# An antibody Fv against a histidine phosphatase family protein

Target, a histidine phosphatase family protein from Alphaproteobacteria: MRAKPGQHLSQDGVSLAQHIGRDLGPFDLVVTSELPRAIETAIAMGFAVDRYVADLGILPDMVLAALAWPNSLTAISKILDEDQNCLRFAQQQAELWRDIFDQLSDDQSALIITHGGIIELGALGFLPDSTPNNLGDAVGYCEGFRFTKQGEVFTCETLQVDENLRLIHN

Starting Fv, numbered sequentially along each chain: VH: QVQLVQSGAEVKKPGASVKVSCKASGYTFTKYDLNWVRQAPGQGLEWIGVIEIESLVLWLDQKFKDRVTITVDKSTSTAYMELSSLRSEDTAVYYCARNLNQNGPPDYWGQGTLVTVSS VL: EIVLTQSPATLSLSPGERATLSCRASESLLNDGENFLNWFQQKPGQPPKLLIHAASTLGSGVPSRFSGSGSGTDFTLTISSLEPEDFAVYFCQQYVYLPQTFGGGTKVEIK

All structures and outcomes here are computed rather than measured, so real binding may differ.

## CDR-H2 and the target's strand

Versus the starting design, our first parent, the VH L58I mutant is probably the weaker binder. VH L58, in CDR-H2, packs against target V153 and T155 and pairs its backbone with F154 and C156. The mutant has no reliable pose. Isoleucine branches right beside the backbone, which may crowd this pairing.

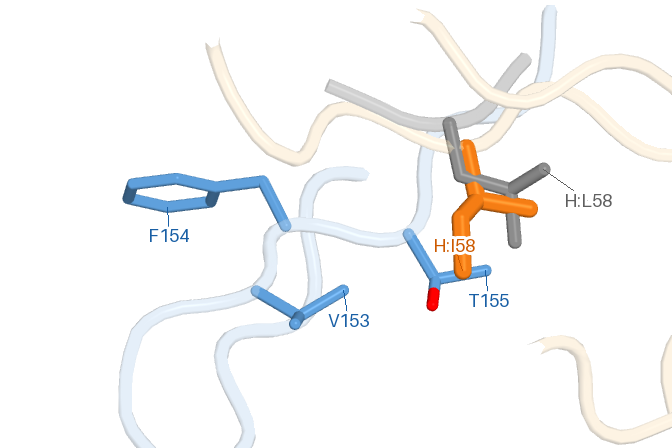
VH L58I by target V153, F154 and T155, with the old side chain gray, the new one orange and the target blue. Each close-up shows one of several predicted models, with close polar atoms joined by dashes; a bond that most other predictions lack is treated as absent in the text.

The predicted affinity of VH L58I with VL L98I also trails the parent's. VL L98, in CDR-L3, hydrogen-bonds to target Q160 through its backbone. Again the complex cannot be placed with confidence, and since the VH swap does that alone, we learn little about the VL swap.

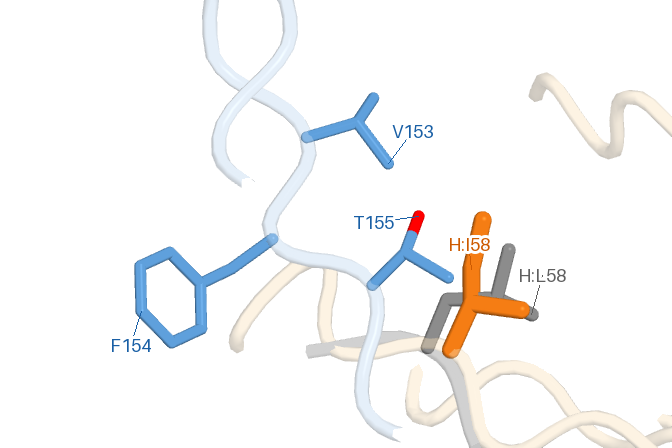
VH L58I in the double mutant, by target V153, F154 and T155.

VH L56V renders the binder less potent in the prediction. This CDR-H2 leucine rests on target E152 and makes backbone hydrogen bonds with F154. No dependable pose emerges, but a shorter, branched valine might lose the packing or disturb the pairing.

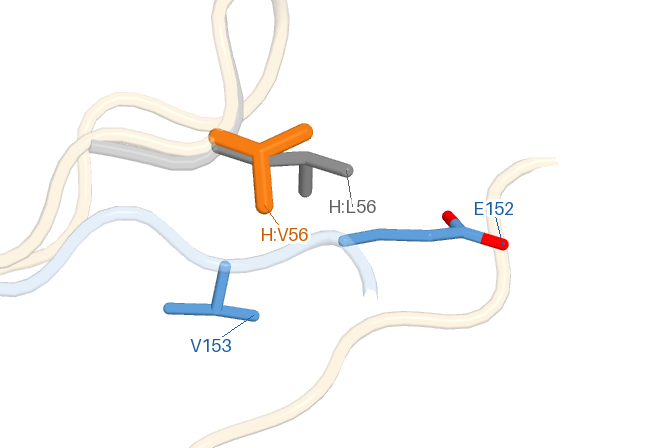
VH L56V laid onto the parent's pose, near target E152 and V153.

With VH W59I, the Fv is expected to bind less strongly. The CDR-H2 tryptophan spreads over target L127, L135, F145, C156 and T158 and hydrogen-bonds to S130. The mutant's pose is uncertain. Isoleucine is hydrophobic too, but probably covers too little surface, and its side chain cannot hydrogen-bond.

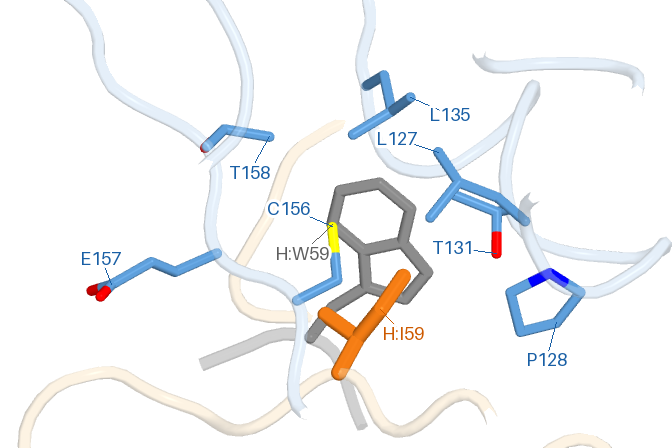
VH W59I among target L127, L135, C156 and T158.

## The CDR3 loops and the target's long loop

Once VL V96H is made, the modelled interaction is undermined. This CDR-L3 valine only grazes target G136, so its contacts do not explain why the mutant lacks a trustworthy pose.

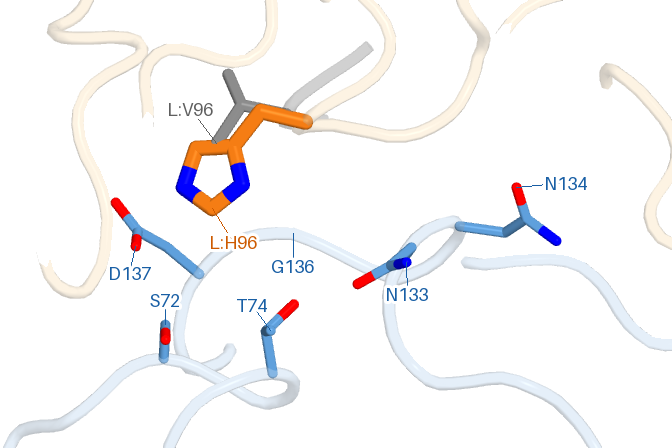
VL V96H near target N133, N134, G136 and D137.

Versus the parent, the VH N103R mutant is probably the stronger binder. The CDR-H3 asparagine lies against target N133 and bonds to it through its backbone, whereas arginine just brushes T74 and N133. These contacts do not account for the gain. The mutant becomes the parent.

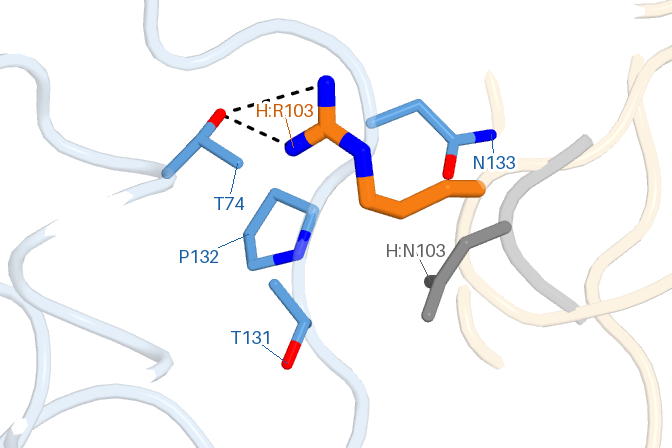
VH N103R near target T74 and N133.

The predicted affinity of VH E52S with VL V96N exceeds the parent's, and both swaps are kept. The pose shifts. In CDR-H2, VH E52 lay against target S130, while serine sits on P128. VL V96 skimmed target N133, while asparagine pairs its backbone with N134.

VH D33, in CDR-H1, now reaches target P128 and the D129 backbone, although some CDR-H2 packing is lost. Removing a glutamate may ease the approach to acidic D129, but neither swap is tested alone.

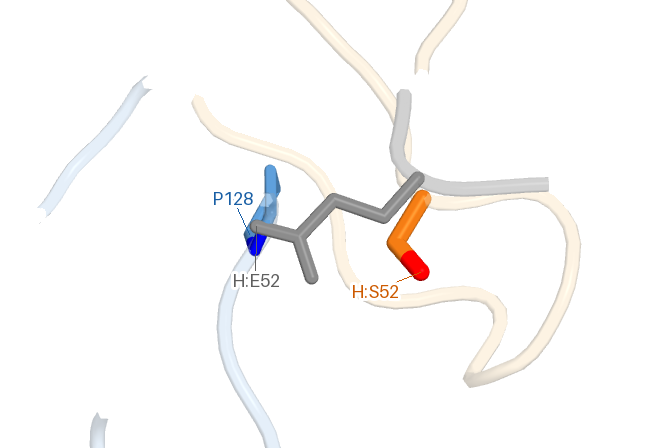
VH E52S by target P128, with the old binder laid onto the new pose.

VH D33V/S52A/N99Y with VL L98A renders the binder far less potent in the prediction. VH D33 hydrogen-bonds to target D129 and S130, and VH N99, in CDR-H3, to S130. Valine and tyrosine keep none of these bonds. VH A52 still sits on target P128, and VL A98 gains contacts with P132 and N134. Losing the polar network around target S130 is a plausible cause, though the swaps cannot be separated.

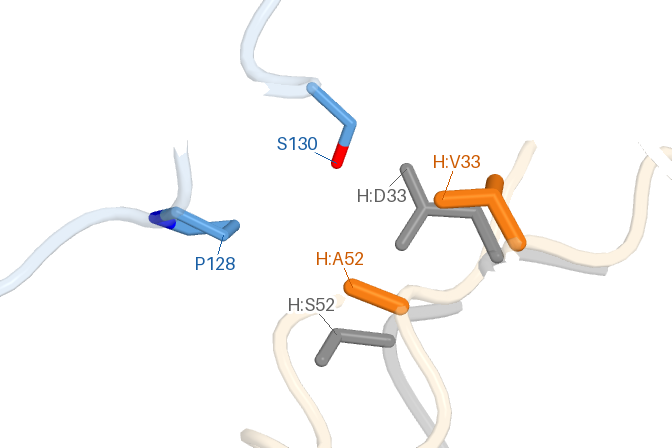
VH D33V/S52A by target P128 and S130, with the old binder laid onto the new pose.

## The CDR-H2 tip and CDR-L3

With VH S55K, the Fv is expected to bind more strongly. The serine hydrogen-bonds to the backbone of target F126, and its own backbone bonds to R98. Lysine keeps the R98 bond, reaches the backbones of target L124, G125 and L127, packs along F126 and L127, and forms a salt bridge with D129.

A target helix ends here, and the free carbonyls at a helix end welcome a positive charge, which probably explains the gain. The swap is carried forward.

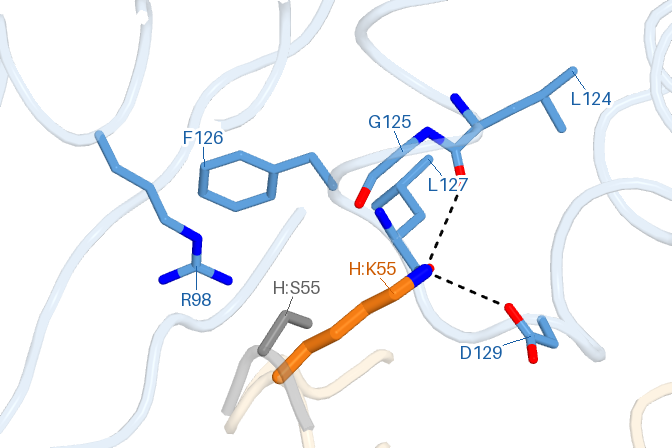
VH S55K with target R98, L124, G125, F126, L127 and D129.

Once VL L98Q is made, the modelled interaction stays about as it was. Glutamine packs against target N134 as leucine does, though the backbone pairing goes. This contact seems not to need a hydrophobic side chain. The parent stays.

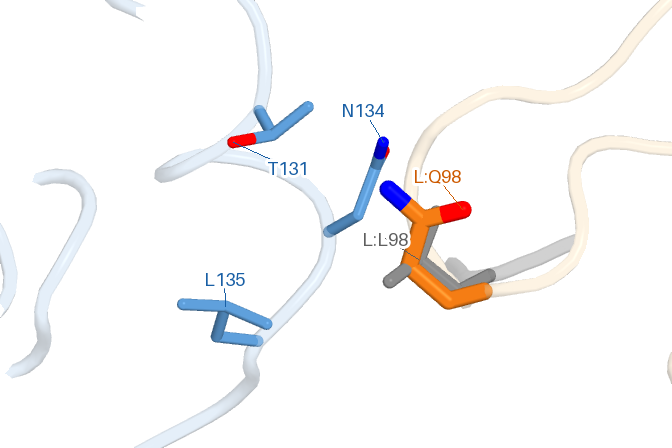
VL L98Q near target T131, N134 and L135.

Versus the parent, the VL N96H mutant is probably an equally good binder. Asparagine here only skims target N133 through G136, while histidine pairs its backbone with N133 and N134. The added bonds bring no clear gain, and the parent stays. Histidine hurt at this position in the starting design, so its effect seems to depend on the surrounding pose.

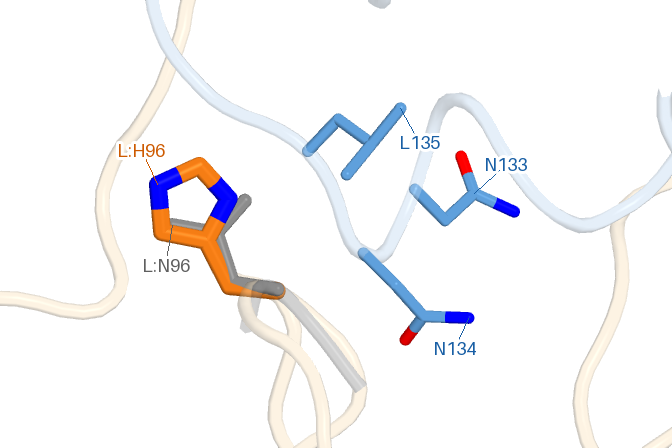
VL N96H beside target N133, N134 and L135.

The predicted affinity of VH K55N with VL N96V falls far below the parent's. Asparagine bonds to the backbones of target G125 and F126 but loses L124, L127 and the D129 salt bridge. The VL valine still makes backbone bonds with target N134. That points to the missing lysine, although this pair cannot prove it.

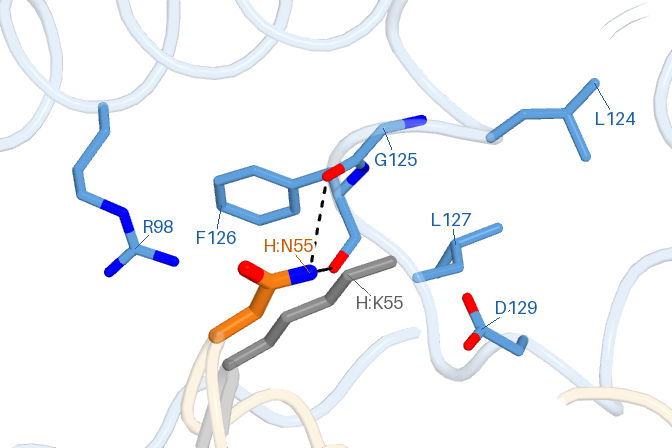
VH K55N near target L124, G125, F126, L127 and D129.

VH K55F renders the binder far less potent in the prediction. The ring leans on target P128, and all of the lysine's hydrogen bonds and its salt bridge vanish, as do the bonds from VH D33 to the target S130 backbone and from VH N99 to S130. This single swap suggests that the site wants a charged hydrogen-bond donor, and that bulk is no substitute.

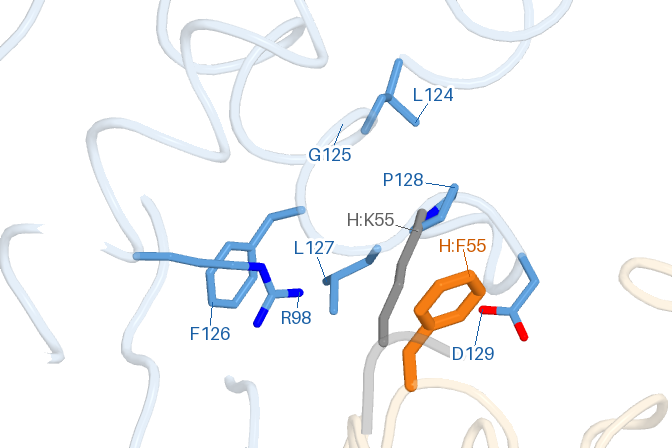
VH K55F near target L124, G125, L127, P128 and D129.

## Across the VH and VL loops

With VH L58A/Q102K and VL L98K/Q100E, the Fv is expected to bind more strongly. VH A58 keeps the backbone pairing with target F154 and C156, so a large side chain seems unnecessary there. In CDR-H3, VH Q102 hardly reached target D129 and S130, whereas lysine packs on D129 and forms a salt bridge with D81.

VL K98 trades contacts with target N134 for bonds to T131 and N133, and VL E100 loses a faint touch on N134. Added positive charge plausibly suits this acidic patch, but no single swap can take the credit. All four are kept.

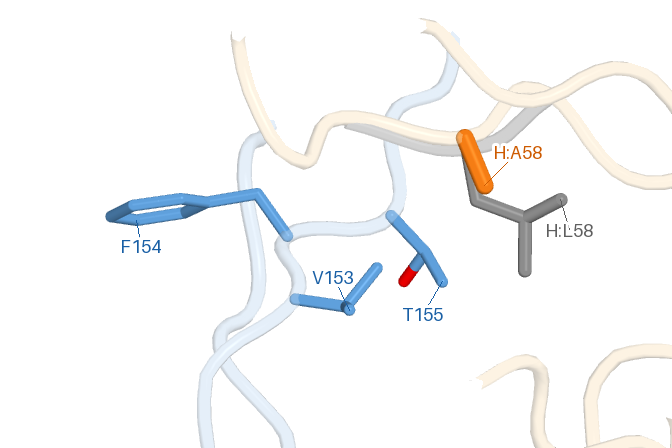
VH L58A beside target V153, F154 and T155.

Once VH D33F/K55I/V57I and VL D32S are made, the modelled interaction is severely undermined. The swaps remove the side chains of VH D33 and K55 from their polar networks, enlarge VH V57 where it packs on target F126, P128 and F154, and delete the salt bridge from VL D32, in CDR-L1, to target K78. With no credible pose, blame cannot be divided.

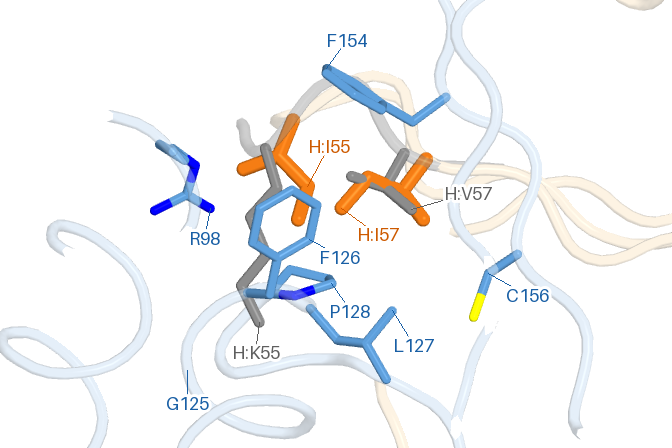
VH K55I/V57I near target F126, L127, P128 and F154.

## The whole interface

The best design carries VH E52S/S55K/L58A/Q102K/N103R and VL V96N/L98K/Q100E, and is predicted to bind far better than the start.

Its sequence: VH: QVQLVQSGAEVKKPGASVKVSCKASGYTFTKYDLNWVRQAPGQGLEWIGVISIEKLVAWLDQKFKDRVTITVDKSTSTAYMELSSLRSEDTAVYYCARNLNKRGPPDYWGQGTLVTVSS VL: EIVLTQSPATLSLSPGERATLSCRASESLLNDGENFLNWFQQKPGQPPKLLIHAASTLGSGVPSRFSGSGSGTDFTLTISSLEPEDFAVYFCQQYNYKPETFGGGTKVEIK

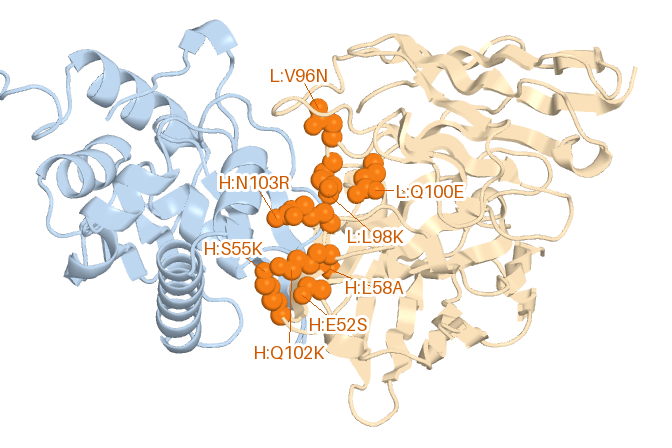
The whole complex, with the target pale blue, the binder pale orange and the changed side chains as orange spheres.

The predictions favor a CDR-H2 whose backbone pairs with target F154 and C156, with leucine at VH 56, a small residue tolerated at VH 58 and tryptophan at VH 59. They favor lysine at VH 55, for the target's helix end and D129, and short polar residues at VH 33 and 99, for target S130.

Charges are matched in the best model: VH K102 and R103 meet target D81, VH K65 meets target E157, and VL D32 and E34 meet target K78. VL 96 and 98 work largely through their backbones and accept several side chains in the shifted pose.

The predictions argue against valine at VH 56, isoleucine at VH 58 or 59, and hydrophobic replacements for the polar residues that hold the target's L124 to S130 stretch.